A minibinder for a pentacotripeptide-repeat protein

The target is the Pentacotripeptide-repeat region of PRORP domain-containing protein, from Pentapetalae.

Target sequence: MDMIAVLTELERQEQVSLALMMFKVMQKQDWYKPDAYLYKDLIIALARAKKMDEVLQLWESMREENLFPDSQTYTEVIRGFLNHGSPADAMNIYEDMKNSPDPPEELPFRILLKGLLPHPLLRNKVKQDFEEIFPDSSIYDPPQEIFGAR

Starting binder: SSSAAAKESKKRSLEVLLRLFENHIRRYESASSSDDESEESRERKRQSLRLMPAILKAALEELPQVAGDNSERVRRIRERMKRLLRVVERMLS

Predicted starting complex, target first:
């Protein structure tokens, strides 16, 4: 709890590199295990700071400890890879999300559908999944220009 | 220059960390006056205190440009860190 408050304030003051150093020191203590909220808070801050390699490192560590992120975390990380990383990494996070024990939410799918406009094969996959999972929801498809990119 | 900006950013980071830790210690002392503090809350406080020395030492060692600077600002940072380490070690004993 109290270390979470310190990490949160470091992130608020844009000291994300220091927050990451602090987290790594905490991970090295054999008597201490970071919880899911500590991972979530730092992963989201790193994604917003465009530090996507560090996001992957923490993501793997979080998953090795069988900690599952929430919809906000999936959304922010997917957005980060679409904007500052690779579509392939965004799709890997997306597949992780589909296998999550939590019920799916629409927002991360809609972020993907918007960000994958230049990647029609990947976008069509996500669109098919969205239509199966949310059959009563509609998808915005920009006019005609999409057909030329496919 | 970008090197001078990087050194200034590192000094500011350490000052932020020291301020946050000093404020947390103050809050621990204020909160511990309550009879209704849970055992889980006390354990979280003790874990936080056990982490502080390692974090402070790592922060100072990972800022070698700060270590090589003999400005008055750097000297004050070092002295604040030394005082904070003594307080935390006393609280843990």
């Amino acid at each position: 709890m109290d270390m979470i408050a310190v990490l949160t304030e470091l992130e608020r003051q844009e000291q994300v590199s220091l927050a990451l150093m602090m987290f790594k020191v905490m991970q090295k203590q054999d008597w201490y295990k970071p919880d899911a909220y500590l991972y979530k808070d730092l992963i989201i801050a790193l994604a917003r700071a465009k530090k996507m390699d560090e996001v992957l490192q923490l993501w793997e560590s979080m998953r090795e400890e069988n900690l599952f992120p929430d919809s906000q975390t999936y959304t922010e990380v997917i957005r980060g890879f679409l904007n500052h990383g690779s579509p392939a990494d965004a799709m890997n996070i997306y597949e992780d999300m589909k296998n999550s024990p939590d019920p799916p939410e629409e927002l991360p799918f809609r972020i993907l559908l918007k960000g994958l406009l230049p990647h029609p094969l990947l976008r069509n996959k996500v669109k098919q999944d969205f239509e199966e999972i949310f059959p009563d929801s509609s998808i915005y498809d920009p006019p005609q220009e999409i057909f030329g990119a496919r | 220059s970008s090197s001078a900006a990087a050194k200034e950013s590192k000094k500011r980071s350490l000052e932020v960390l020291l301020r946050l830790f000093e404020n947390h210690i103050r809050r621990y002392e204020s909160a511990s006056s309550s009879d209704d503090e849970s055992e889980e809350s006390r354990e979280r406080k003790r874990q936080s205190l056990r982490l502080m020395p390692a974090i402070l030492k790592a922060a100072l060692e990972e800022l070698p440009q700060v270590a090589g600077d003999n400005s008055e600002r750097v000297r004050r940072i070092r002295e604040r860190m030394k005082r904070l380490l003594r307080v935390v070690e006393r609280m843990l004993s």

All structures and binding changes here come from a model's predictions for each variant, and none is measured.

The first mutant combines p.Arg19Lys and p.Arg50Tyr. In the starting binder, our initial parent, Arg19 has no steady target contact and Arg50 lies against target Trp31. Computed binding goes down. Neither new residue engages the target, and binder Leu51 loses target Tyr32. The long, flexible arginine probably lies along the tryptophan more easily than a rigid ring can.

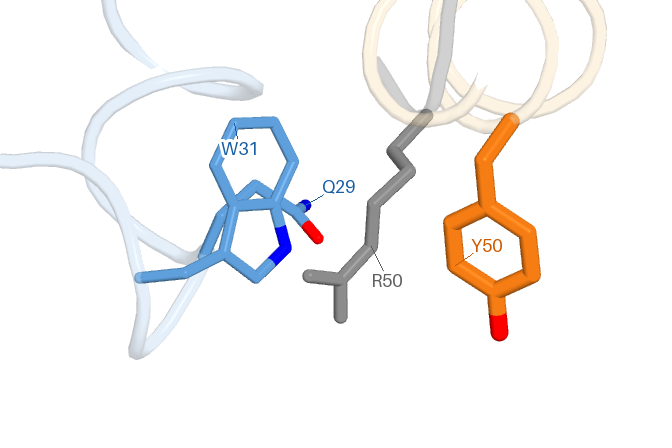
The p.Arg50Tyr site near target Gln29 and Trp31, with the old side chain gray, the new one orange and target residues blue. Here and below, any dashes link polar atoms that lie close in one sampled model; the text follows the consensus of the predictions, so the two can differ.

Next come p.Ser9Glu and p.Ser13Asp. Ser9 makes no stable contact, while Ser13 hydrogen-bonds to target Gln15 and touches Leu18. Computed binding goes up, and this mutant becomes the parent. Asp13 keeps both interactions, and Glu9 grazes target Glu14. Elsewhere, binder Val16 reaches target Gln15, binder Phe21 meets target Met3, and binder Ser48 hydrogen-bonds to that methionine's backbone. A carboxylate is a good acceptor for the glutamine amide and may settle the helix, though the two substitutions cannot be separated.

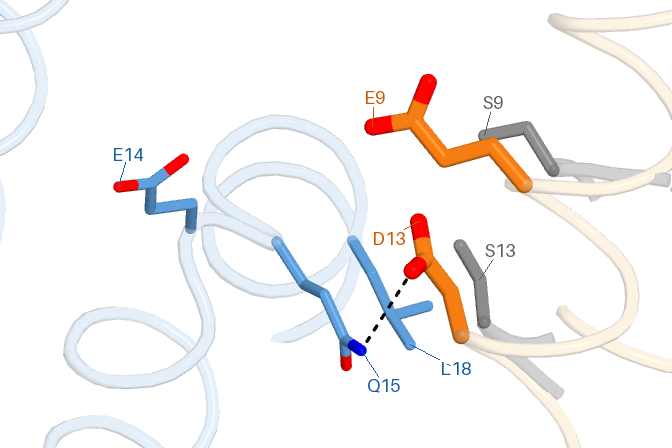
The p.Ser13Asp and p.Ser9Glu sites with target Glu14, Gln15 and Leu18.

In the second helix, p.Ser48Trp and p.Leu51Gln replace the serine bonded to target Met3 and a leucine nestled among target Met3, Met26, Gln29, Trp31 and Tyr32. Computed binding drops sharply, and the model cannot place the binder reliably. Tryptophan may be too bulky so near the target backbone, and glutamine brings a polar amide into a largely hydrophobic pocket.

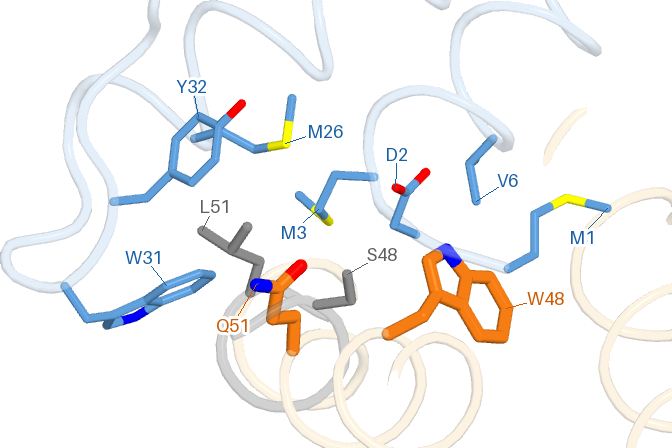
The p.Leu51Gln and p.Ser48Trp sites with target residues including Met3, Met26, Trp31 and Tyr32.

Another mutant carries p.Leu20Tyr, p.His24Met and p.Ser32Ile. Leu20 rests on target Val6, Glu9 and Leu10, His24 just brushes target Asp2, and Ser32 has no steady partner. Computed binding rises, and all three pass into the new parent. Tyr20 covers target Met1, Val6 and Glu9 and hydrogen-bonds to Gln13, while Met24 settles against target Asp2 and Met3. Ile32 makes no lasting contact. Better coverage of the target's N-terminal end plausibly outweighs the contacts lost by binder Val16 and Phe21, with target Gln15 and Val6 respectively.

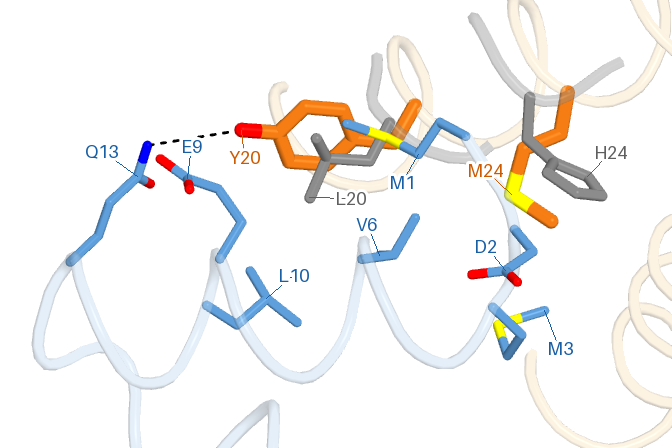
The p.Leu20Tyr and p.His24Met sites with target residues including Met1, Asp2, Met3, Val6, Glu9 and Gln13.

With p.Leu17Ala and p.Gln47Leu, the residues replaced are a leucine against target Leu18 and Met22 and a glutamine against target Trp31. Computed binding goes down steeply. Leu47 touches both Trp31 and Tyr32 on the target, but Ala17 reaches only Leu18. Binder Tyr20 also loses target Met1, and binder Leu51 loses target Tyr32. A hydrophobic gap at position 17 is the likeliest cause.

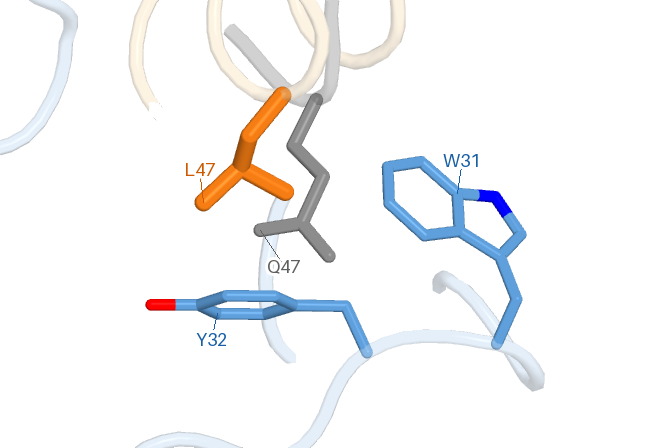
The p.Gln47Leu site with target Trp31 and Tyr32.

Then p.Asp13Gln, p.Tyr20Phe and p.Arg27Asn alter the hydrogen-bond partners of target Gln15 and Gln13, along with an arginine that skims target Met1. Computed binding holds about level, so the parent stays. The binder's new Gln13 still bonds to target Gln15, Phe20 gives up its hydrogen bond but adds target Leu10, and Asn27 has no steady contact. Binder Phe21 and Met24 pick up target Met22 and Met1, respectively. Apparently neither the charge at 13 nor the hydroxyl at 20 is essential.

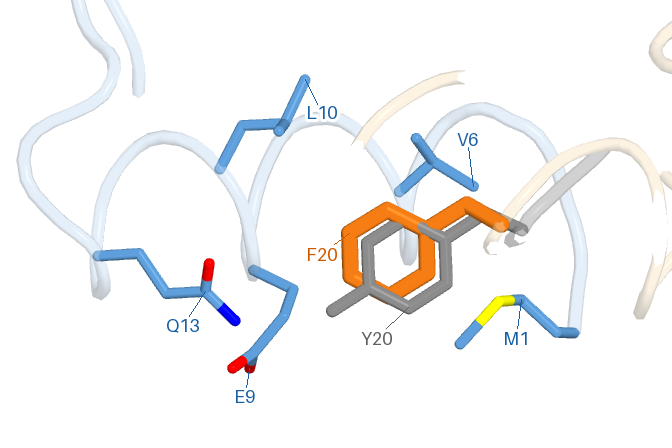
The p.Tyr20Phe site with target Met1, Val6, Glu9, Leu10 and Gln13.

The substitutions p.Val16Ile, p.Leu17Phe and p.Ala59Glu involve the leucine on target Leu18 and Met22 and its two companions in this mutant, which lightly touch target Gln13 and Met21, respectively. Computed binding falls a long way. The binder docks differently, with Ile16 on target Ala88, Phe17 on target Leu121 and Leu122, and Glu59 salt-bridged to target Lys125 but uncomfortably near Glu95. The original site may not accommodate the larger ring, or an acid beside Met21.

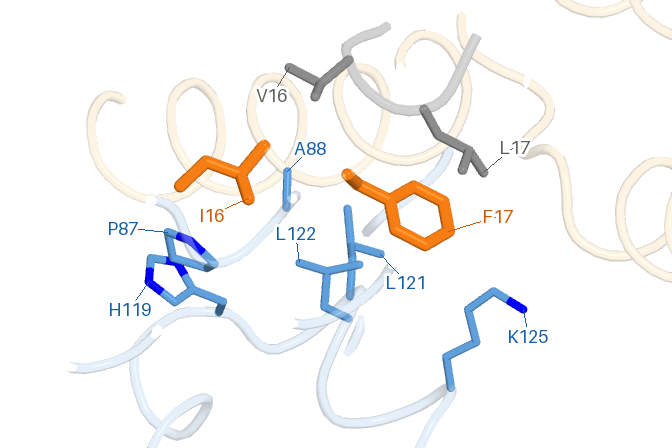
The p.Leu17Phe and p.Val16Ile sites near target Ala88, Leu121 and Leu122, with the old binder laid onto the new pose.

The next mutant has p.Phe21Asn, p.Arg50Val and p.Ile55Val. Phe21 contacts target Met3, Arg50 contacts target Trp31, and Ile55 sits among target Met3, Met22 and Val25. Computed binding is much lower, and no trustworthy pose emerges. Every side chain shrinks, so lost packing across both helices is a reasonable explanation.

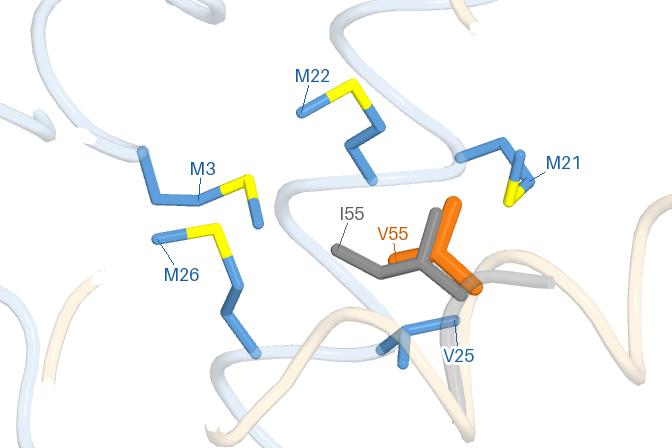
The p.Ile55Val site, overlaid on the parent's pose, with target residues including Met3, Met22 and Val25.

Together, p.Leu17Glu, p.Ser48Asn and p.Arg50Met change the residues facing target Leu18 and Met22, target Met3, and target Trp31, in that order. Computed binding plunges, leaving the docking uncertain. Burying a carboxylate among hydrophobic side chains should be costly, which makes Glu17 the main suspect.

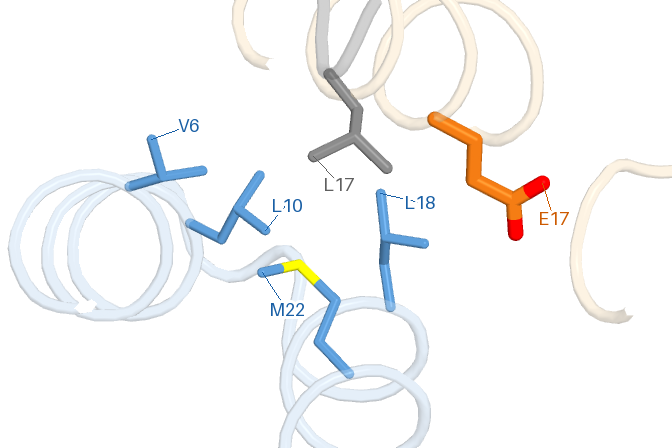
The p.Leu17Glu site, overlaid on the parent's pose, with target Val6, Leu10, Leu18 and Met22.

The pair p.Leu14Lys and p.Phe21Tyr replaces a leucine at the edge of target Leu18 and the ring on target Met3. Computed binding goes far down, with no dependable placement. Both add polarity beside a greasy surface, and lysine might also disturb the binder's own packing.

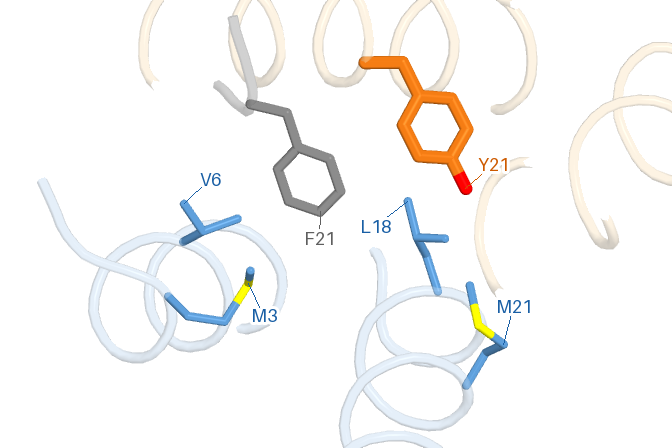
The p.Phe21Tyr site, overlaid on the parent's pose, with target Met3, Val6, Leu18 and Met21.

Now p.Val16Ile is paired with p.Leu18Ala. Val16 only grazes target Gln13, and the binder's Leu18 has no steady target contact. Computed binding is essentially unchanged, and the parent is kept. Ile16 and Asp13 now touch target Leu18, and Met24 reaches target Val6, while Ala18 remains uninvolved. These extra contacts bring no evident gain, but the tolerance of Ile16 suggests that it did not by itself cause the earlier change of pose.

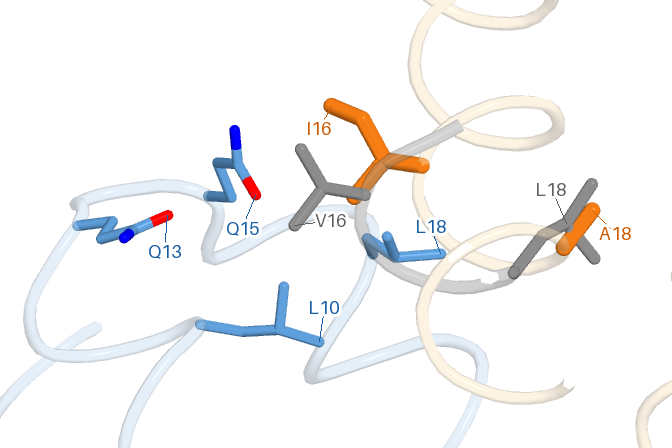
The p.Val16Ile and p.Leu18Ala sites with target Leu10, Gln13, Gln15 and Leu18.

In p.Gln47Ile, p.Leu51Asn and p.Ile55Val, the old residues form a stripe along the second helix, running from target Trp31 and Tyr32 across Met3 and Met26 to Met22 and Val25. Computed binding decreases greatly. The binder shifts to another pose, where Asn51 barely reaches target Asn99 and the other two lack steady contacts. A short, polar residue at 51 probably cannot anchor the helix, particularly with position 55 trimmed.

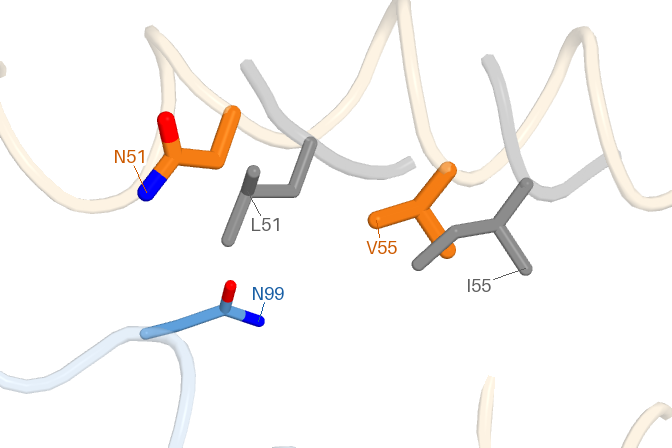
The p.Leu51Asn and p.Ile55Val sites near target Asn99, with the old binder laid onto the new pose.

A further mutant brings p.Phe21Ile, p.Arg50Leu and p.Met52Val. Phe21 leans on target Met3, Met52 brushes it, and Arg50 flanks target Trp31. Down goes computed binding, by a wide margin, and the pose is unresolved. All three replacements are hydrophobic, so shape and reach seem to matter too. Beta-branched isoleucine and valine may also suit these helices less well.

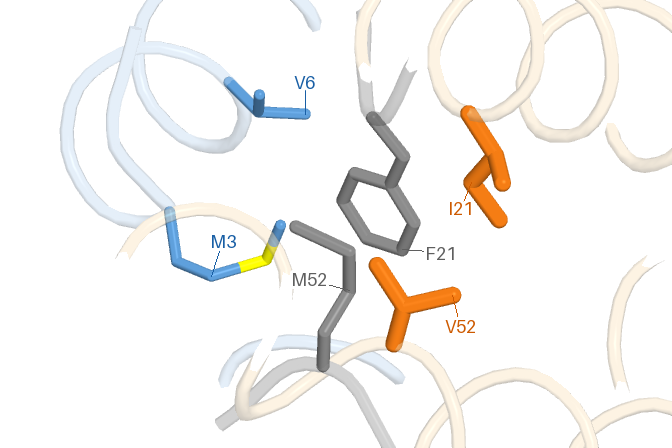
The p.Phe21Ile and p.Met52Val sites with target Met3 and Val6.

The set p.Lys10Arg, p.Met52Gln and p.Ala54Asn changes residues with only glancing contacts: Lys10 with target Ser17, Met52 with target Met3, and Ala54 with target Val25 and Gln29. Computed binding falls heavily, and the model finds no convincing arrangement. Such light contacts do not explain the loss, though new amides bordering the hydrophobic patch could contribute.

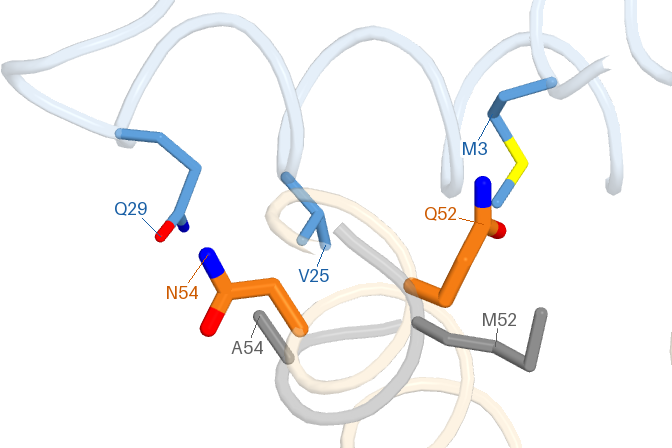
The p.Met52Gln and p.Ala54Asn sites, overlaid on the parent's pose, with target Met3, Val25 and Gln29.

With p.Leu17Val, p.Phe21Tyr and p.Ala54Met, the positions involved are those on target Leu18 and Met22, on target Met3, and beside target Val25 and Gln29. The result is a large drop in computed binding, without a reliable pose. Valine may fall short of Met22, tyrosine may bury its hydroxyl, and methionine may crowd the alanine's space.

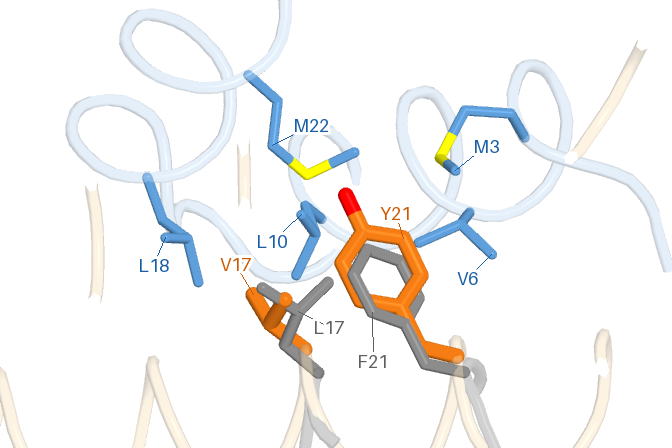
The p.Leu17Val and p.Phe21Tyr sites, overlaid on the parent's pose, with target residues including Met3, Leu18 and Met22.

Another mutant joins p.Val16Ile, p.Leu51Asp and p.Ala58Phe. Val16 skims target Gln13, Leu51 fills the pocket of target Met3, Met26, Trp31 and Tyr32, and Ala58 lightly touches target Met21 and Val25. Computed binding goes down. The binder relocates, putting Ile16 on target Pro87 and Ala88, Phe58 on target Leu121, and Asp51 in a salt bridge with target Lys125 near the like-charged Asp129. The original pocket presumably disfavors a charge, and the added bulk at 58 may encourage the move.

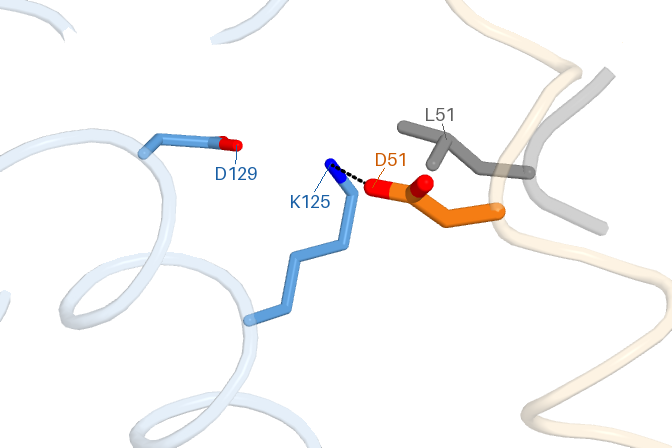
The p.Leu51Asp site near target Lys125 and Asp129, with the old binder laid onto the new pose.

The best design overall carries p.Ser9Glu, p.Ser13Asp, p.Leu20Tyr, p.His24Met and p.Ser32Ile. Its computed binding is far above that of the starting binder, and its interface is predicted with confidence.

Final binder: SSSAAAKEEKKRDLEVLLRYFENMIRRYESAISSDDESEESRERKRQSLRLMPAILKAALEELPQVAGDNSERVRRIRERMKRLLRVVERMLS

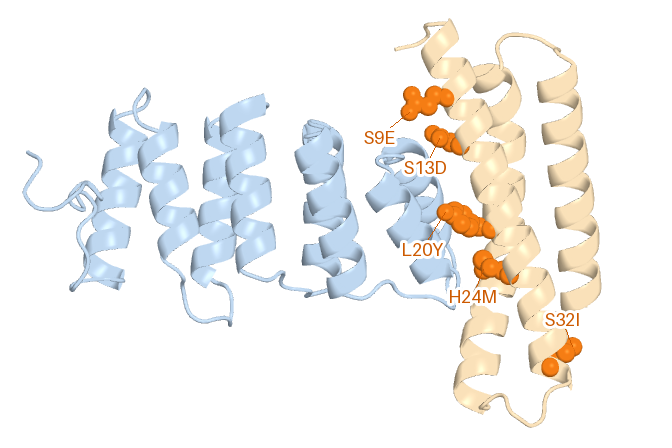
The final complex, with the target pale blue, the binder pale orange and side chains that differ from the start as orange spheres.

The predictions favor two helices covering the target's methionine-rich N-terminal surface with well-fitted hydrophobic side chains. On the binder, that means Leu17 against target Leu18 and Met22, Phe21 against target Met3, Leu51 among target Met3, Met26, Trp31 and Tyr32, and Ile55 against target Met3, Met22 and Val25. Every mutant altering one of these loses computed binding, although each also carries other substitutions. Around them, the model prefers a small Ser48 bonding to the target Met3 backbone, and Arg50 with Gln47 alongside target Trp31.

The first helix offers more freedom. The predictions support aspartate or glutamine at 13 to hydrogen-bond with target Gln15, an aromatic ring at 20 over target Met1, Val6 and Glu9, and methionine at 24 against target Asp2 and Met3. They argue against putting polar or charged groups in the hydrophobic center, shortening or enlarging its side chains, and assuming that lightly contacting neighbors such as Met52 and Ala54 are free to change.